Designing a nanobody against a Schistosoma haematobium phosphatase

The target is a protein-tyrosine-phosphatase from Schistosoma haematobium.

Target sequence: MDEIIPGLWLGPMPFAENISVLKRNGIMSILTLDILPLDCNVFKGFNMKFLYLRDEPSQDLLEILEDALSFIDESIKNNSNILVHCAMGVSRSASVVIAYLMRRNHLSYEEAYNIVSTKRSIL

Starting nanobody, numbered sequentially like the target: QVQLVESGGGLVQAGGSLRLSCAASGITFSDYLMAWYRQDPGKQRALVARILFDFFIDYDDSVKGRFTISRDNAKNTVHLQMNSLKPEDTAVYYCNAKSLFKSVEYWGQGTQVTVSS

Backbone model:
Amino acid sequence: MDEIIPGLWLGPMPFAENISVLKRNGIMSILTLDILPLDCNVFKGFNMKFLYLRDEPSQDLLEILEDALSFIDESIKNNSNILVHCAMGVSRSASVVIAYLMRRNHLSYEEAYNIVSTKRSIL
Amino acid sequence: QVQLVESGGGLVQAGGSLRLSCAASGITFSDYLMAWYRQDPGKQRALVARILFDFFIDYDDSVKGRFTISRDNAKNTVHLQMNSLKPEDTAVYYCNAKSLFKSVEYWGQGTQVTVSS
Repeated sequence: MDEIIPGLWLGPMPFAENISVLKRNGIMSILTLDILPLDCNVFKGFNMKFLYLRDEPSQDLLEILEDALSFIDESIKNNSNILVHCAMGVSRSASVVIAYLMRRNHLSYEEAYNIVSTKRSIL
Repeated sequence: QVQLVESGGGLVQAGGSLRLSCAASGITFSDYLMAWYRQDPGKQRALVARILFDFFIDYDDSVKGRFTISRDNAKNTVHLQMNSLKPEDTAVYYCNAKSLFKSVEYWGQGTQVTVSS
């Protein structure tokens, strides 16, 4: 997992062995963009948000994006570092982080994409 | 003034291919979720494919593996490569743009695709 900007992390699905690394990096919030949430018993004490997102054309992708960006904003305002993740695959979590940078840092898509791709080589 | 202009429709035999193009003007193209919809006679428009940025892609199940959506942000274009066409793909195809940050949506005029047996 990689810190994209101060306090905003992008990475794969965390497991129980990752909890010490998350806490060491000050990550107290987790945003999950997936078909299944994280196990709340494993990740006790984290401020978690689950947004159900699969390859379904009926889903309101823009509403899901708005909910994601609001959660990132709230976490950062409360001085909680945040991990944004999905399962294996890059598009869902990376798209949310790119959109967040564009909206909050007033970056162009190209600028936001370059920041993310420089920090996370799997783009 | 915002415009979405579709091209590339026409008549093709079953098993054939077409490539639809949509040229966008008057918008900051990369700020938009781009999509292709189609309308069968007597039905509502249905999503065929959508693309966010150039890598977050969704397809309707009926076209997966046959159609490919792509976009070129430098040229302000979105494309639909339609392979292995079937008579049930016959429809008017519409380009759609939805803003990521504003409550605005734009439609093209549509292009007819007709697949003969």

Every structure and binding effect here is computed, and none is measured.

1. We begin with D54E/F56H/L100I in the nanobody, and predicted binding is essentially unchanged. E54 keeps the hydrogen bond to target Y109, while I100 stays at the margin. H56 gives up phenylalanine's packing on target L53 and L61, keeps R92, and hydrogen-bonds to S91, so a polar gain may offset a greasy loss. The starting sequence remains our working design.

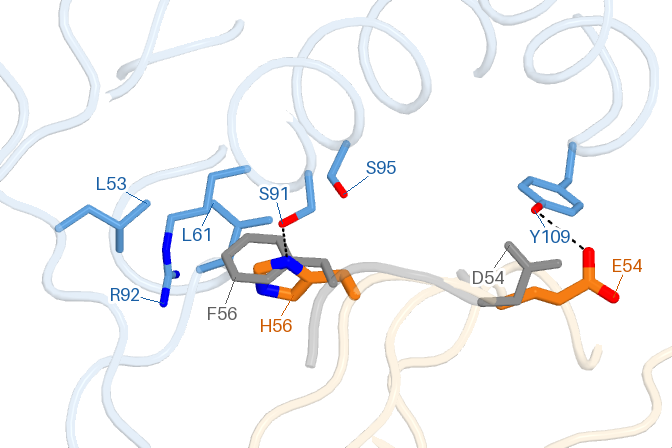
F56H and D54E near target L61, S91, R92 and Y109, with old side chains in gray, new ones in orange and target residues in blue. Only one of the repeated predictions is pictured each time, with dashes for its possible hydrogen bonds; some don't hold up in repeat predictions, and the text doesn't count them.

2. With just D54E/L100I, predicted affinity is higher. Both positions keep their original partners, but binder D58 gains a salt bridge to target R92. We cannot divide the credit between the two changes, though the comparison with variant 1 suggests that F56H cancels their benefit in this setting. This becomes the working design.

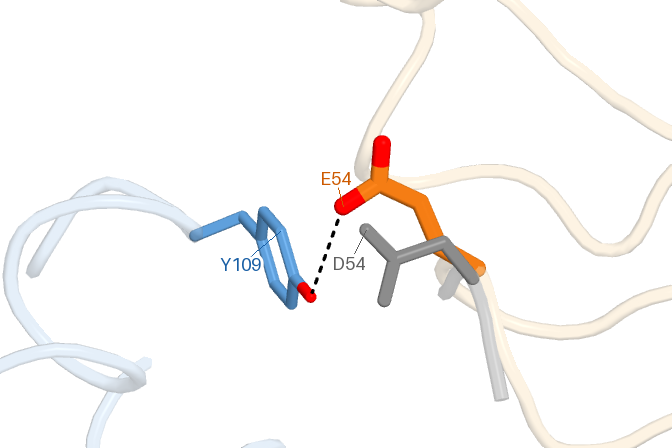
D54E beside target Y109.

3. R50G/F56H is predicted to weaken binding greatly, and the model finds no convincing complex. In the working design, R50 hydrogen-bonds to the target backbone at E56, P57 and Q59, while F56 lies against target L53, L61, R92 and S95. Disturbing both sets of contacts may be too much in this particular sequence. We keep neither change.

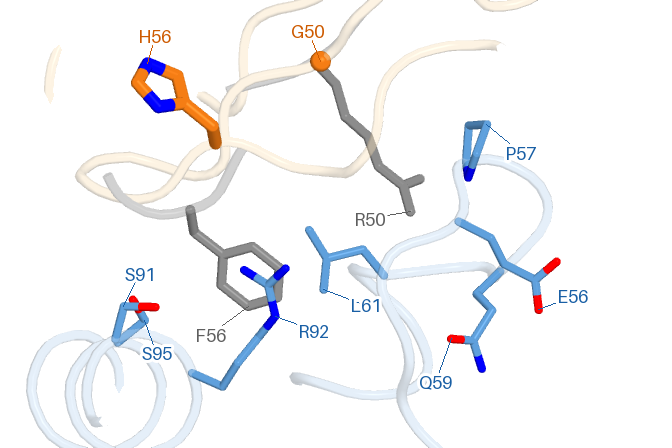
R50G and F56H laid onto the earlier pose, near target E56, P57, Q59, L61 and R92.

4. S30H/F53K/F56Y is far less likely to bind, by the model, and has no reliable placement. Binder F53 normally rests on target S95, I98, A99, M102 and Y109, a largely nonpolar helical surface. A charged lysine there is a plausible culprit, although the other two changes could contribute. The working design stands.

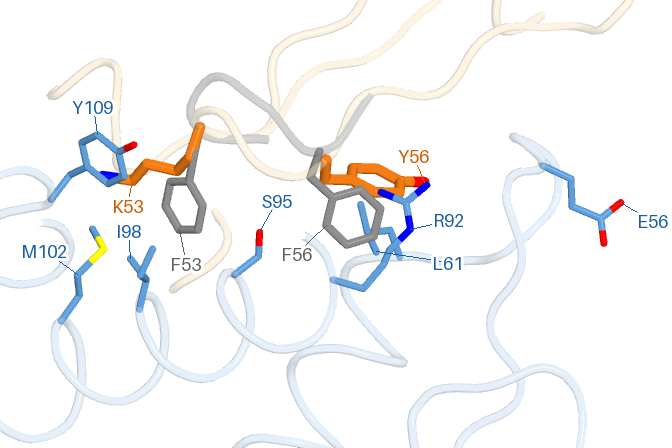
F53K and F56Y laid onto the earlier pose, near target L61, R92, I98, M102 and Y109.

5. For F56L/K98L/I100L, predicted affinity stays about level. L56 keeps target R92 and S95, adding S91 but losing L53 and L61. Binder L98 extends its contacts from target L62 to S58 and Q59, while binder L33 leaves target L61 and L62 for S58. The packing seems redistributed without net gain, and we do not adopt it.

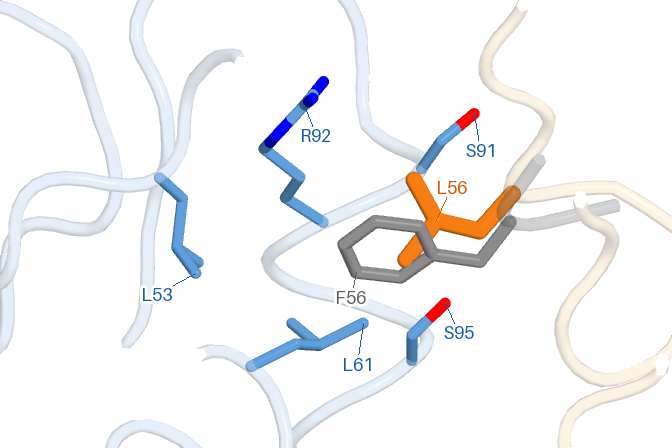
F56L among target L53, L61, S91, R92 and S95.

6. F53L/D58E/K98R is expected to reduce affinity sharply, leaving no dependable model of the complex. The changes look conservative, but they remove the ring from the target's I98 and M102 patch, lengthen the acid that pairs with target R92, and enlarge the base beside target L62. We cannot separate these effects, and all three are dropped.

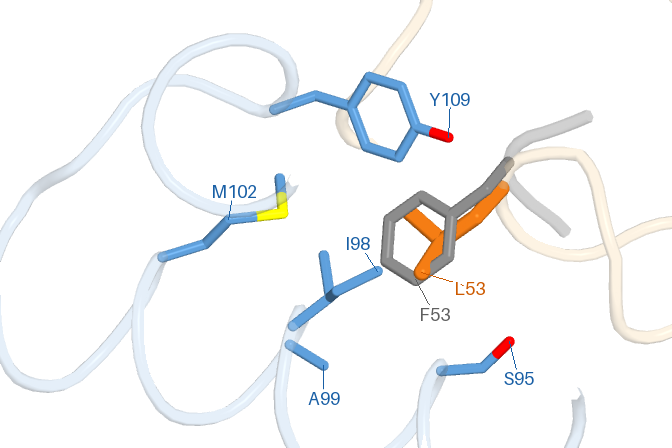
F53L by target S95, I98, A99, M102 and Y109.

7. Under F53L/S99K, predicted binding is greatly reduced. This time we can inspect the contacts: binder L53 retains target S95 and Y109 but loses I98, A99 and M102. K99, like the serine before it, only grazes target L62. The likelier explanation is that leucine cannot cover the surface that the broad phenyl ring does. We stay with the working design.

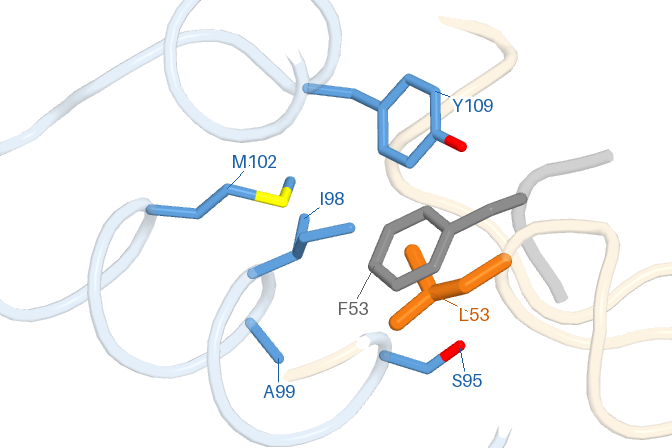
F53L with target S95, I98, A99, M102 and Y109 around it.

8. S30T/F56D is predicted to strengthen binding. T30 sits against target Y109, just as serine does. D56 surrenders target L53 and L61 but forms a salt bridge with R92 and a hydrogen bond to S95, and binder F55 picks up target L123. An acid suits this site, with its arginine and serines, and may explain the gain, though T30 could share in it. We carry both changes forward.

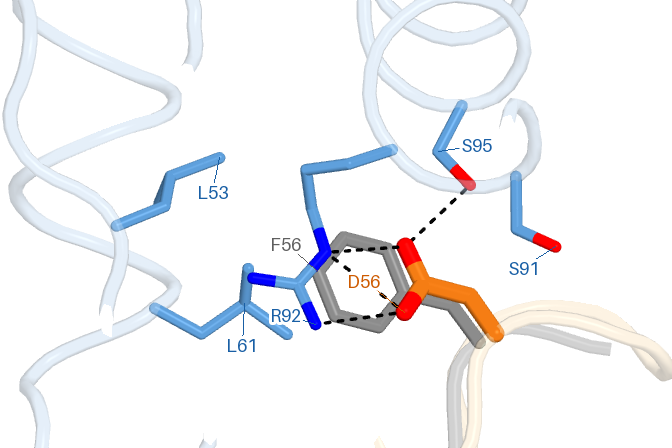
F56D among target L53, L61, S91, R92 and S95.

9. With L52D/D56P/Y59S, predicted affinity is much lower, and no trustworthy arrangement emerges. Aspartate replaces a leucine that contacts nonpolar target L61. Proline cannot reproduce the bonds to target R92 and S95, and it also constrains the CDR2 backbone. Either could matter more than losing binder Y59, which only brushes target P57. We discard the variant.

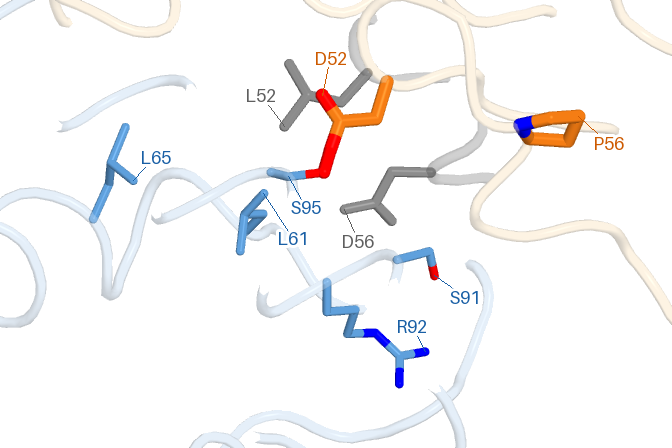
L52D and D56P near target L61, L65, S91, R92 and S95.

10. F55Y/D58E/K98P is expected to reduce affinity. Y55 keeps target S91, I98 and L123, adds Y113, and hydrogen-bonds to S95. Binder E58 preserves the salt bridge to target R92, and P98 still meets target L62. These contacts do not explain the decline, though burying a hydroxyl or putting proline into CDR3 could carry a cost. The working design holds.

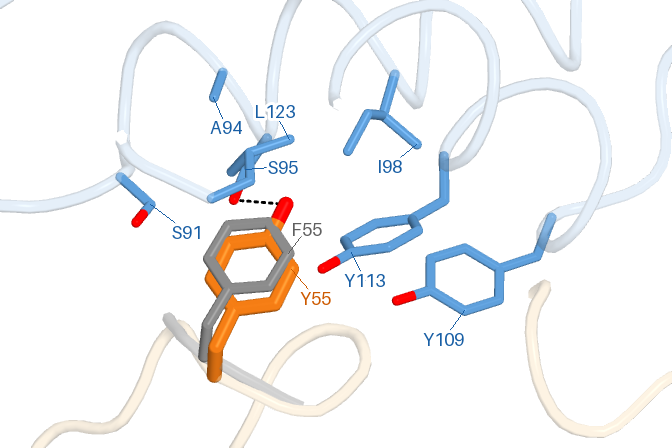
F55Y surrounded by target S91, S95, I98, Y113 and L123.

11. For R50G/D56H/S103R, predicted binding is greatly improved. Glycine removes an arginine that bonds to the backbone of target Q59 but also lies near the like charge of target R92. H56 loses the salt bridge, yet contacts target S58, S91 and R92 and hydrogen-bonds to S95 and the D55 backbone. Binder L33 moves to target S58 and Q59, and F55 gains target A94. Less bulk and repulsion at position 50 may permit this new fit.

Recall, though, that variant 3 also has G50 and H56, and its predicted binding is far weaker. The sequences differ only by binder T30 and R103, and R103 makes no lasting target contact. The contacts do not explain this reversal, so we adopt all three changes as a set.

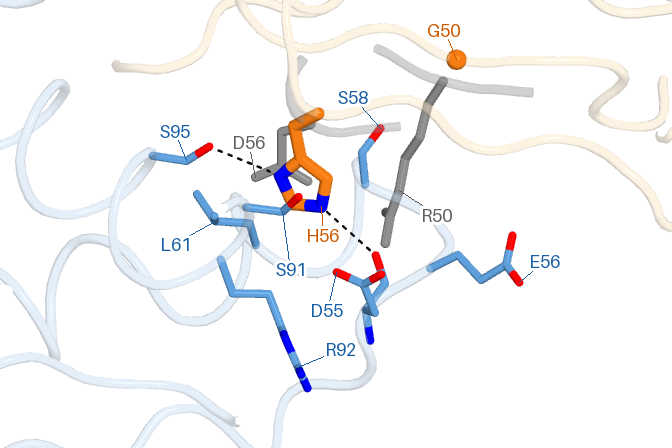
R50G and D56H near target D55, S58, S91, R92 and S95.

12. L33I/F53G leaves the nanobody much less likely to bind, by the model, with no credible docking. Glycine strips away the whole side chain that covers target S95, I98, M102 and Y109, which fits the earlier losses at binder position 53. The altered branching of I33, beside target S58 and Q59, may add to the cost. Neither change stays.

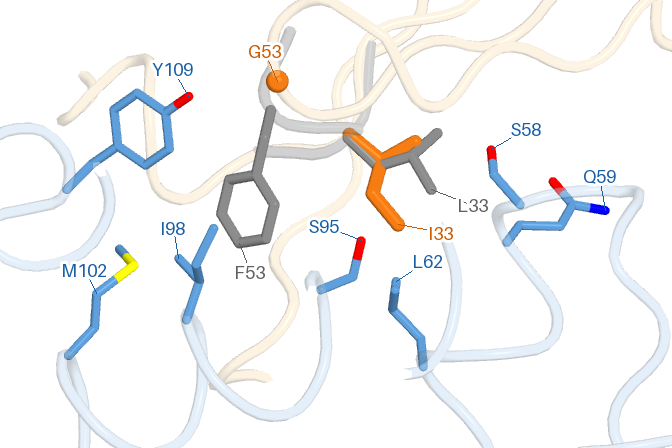
L33I and F53G laid onto the earlier pose, near target S58, Q59, I98, M102 and Y109.

13. L52I/F55Y is predicted to weaken binding severely, and the complex cannot be modelled with confidence. Binder L52 normally meets target L61, and F55 nestles among target S91, A94, S95, I98, Y113 and L123. Such close packing may leave little room for a shifted branch or an added hydroxyl, though we cannot tell which matters. We retain the working design.

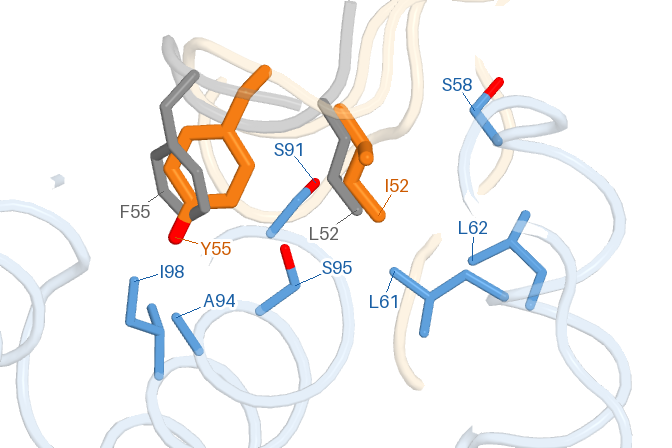
L52I and F55Y near target L61, S91, A94, S95 and I98.

14. With D58Y/K98F, predicted affinity is far lower, again without a reliable complex. In the working design, binder D58 hydrogen-bonds to both the side chain and backbone of target S58, and binder K98 hydrogen-bonds to target Q59. Large rings probably cannot reproduce these polar contacts, and we set the variant aside.

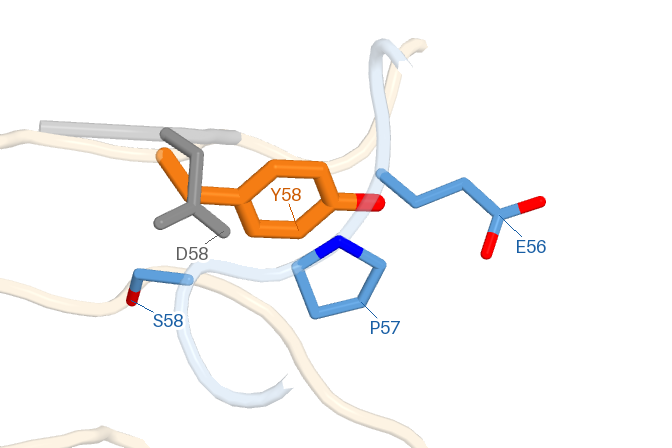
D58Y beside target E56, P57 and S58.

15. D58F/Y59L is expected to reduce affinity substantially. F58 contacts target E56 and L61 but forfeits the hydrogen bonds to S58. Binder H56 also loses target S58 and the D55 backbone, while L59 makes no stable contact. Removing the acid near target E56 relieves a repulsion, but that apparently does not repay the broken polar network. Both changes are dropped.

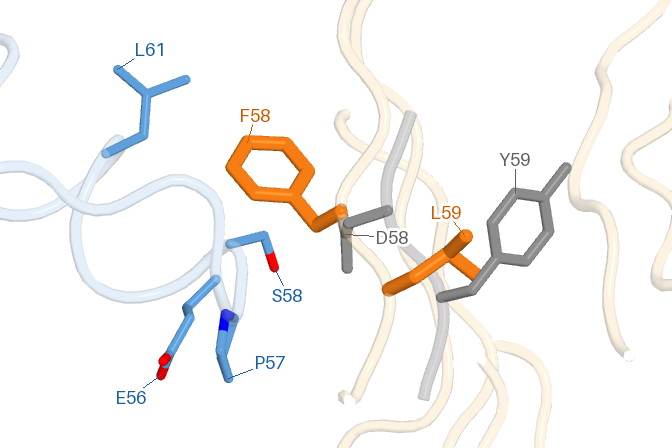
D58F and Y59L near target E56, P57, S58 and L61.

16. For H56K/Y59N, predicted binding is strongly reduced. Neither new side chain holds a target contact, and the nanobody shifts, losing the hydrogen bond from its Y37 to target Q59. Lysine at 56 would bring positive charge toward target R92, which may be why it abandons the site that histidine fills. The working design is unaltered.

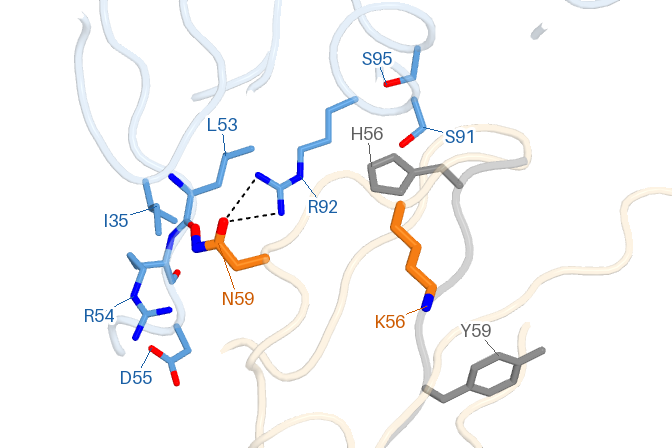
H56K and Y59N, with target D55, S91, R92 and S95.

17. L52V/K98R/S99Y is predicted to weaken binding markedly. The shorter V52 now only skims target L61 and S58. R98 keeps the hydrogen bond to target Q59 and packs against L62, which Y99 hardly reaches. Binder F55 loses target A94, and H56 loses its bond to the target D55 backbone. A looser CDR2 fit is a plausible cause, though no change is tested alone. We do not keep this variant.

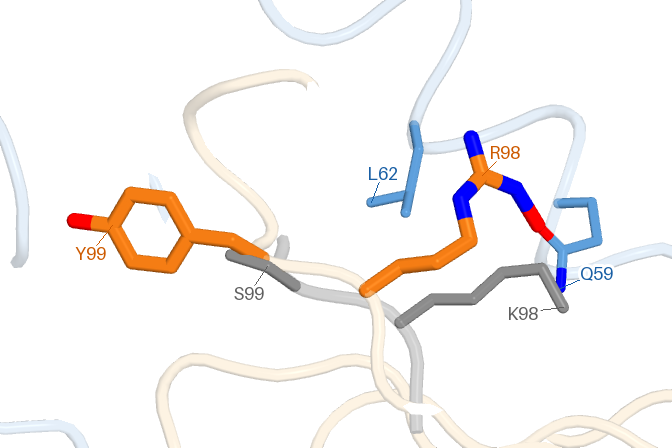
K98R and S99Y near target Q59 and L62.

The best design overall is variant 11, which carries S30T/R50G/D54E/F56H/L100I/S103R relative to the start. Its predicted affinity is far higher than the starting nanobody's, and its interface is modelled with confidence.

Final sequence: QVQLVESGGGLVQAGGSLRLSCAASGITFTDYLMAWYRQDPGKQRALVAGILFEFHIDYDDSVKGRFTISRDNAKNTVHLQMNSLKPEDTAVYYCNAKSIFKRVEYWGQGTQVTVSS

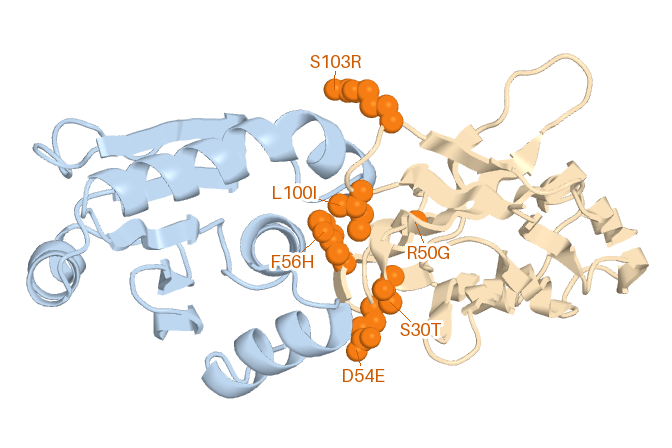
The whole final complex, with the target in pale blue, the binder in pale orange and side chains that differ from the start as orange spheres.

So what does this target want? The predictions favor a nonpolar core built on CDR2: phenylalanine at binder 53 over target I98, M102 and Y109, phenylalanine at 55 against target A94, I98 and Y113, and leucine at 52 on target L61. Binder F101, never varied, extends this surface to target L65, A99, M102 and R103.

Around that core, they favor well-placed polar groups. Binder E54 hydrogen-bonds to target Y109, with T30 alongside. Binder D58 engages target S58, binder Y37 and K98 engage target Q59, and binder K64 pairs with target E56. Position 56, facing target R92 and S95, accommodates aspartate or histidine depending on the surrounding sequence, and the best prediction combines histidine with binder T30, G50 and R103.

The predictions argue against smaller or charged residues at binder 53, replacements for L52, tyrosine at 55, lysine or proline at 56, and aromatic rings at 58. Each of these appears only alongside other changes, so the warnings remain inferences.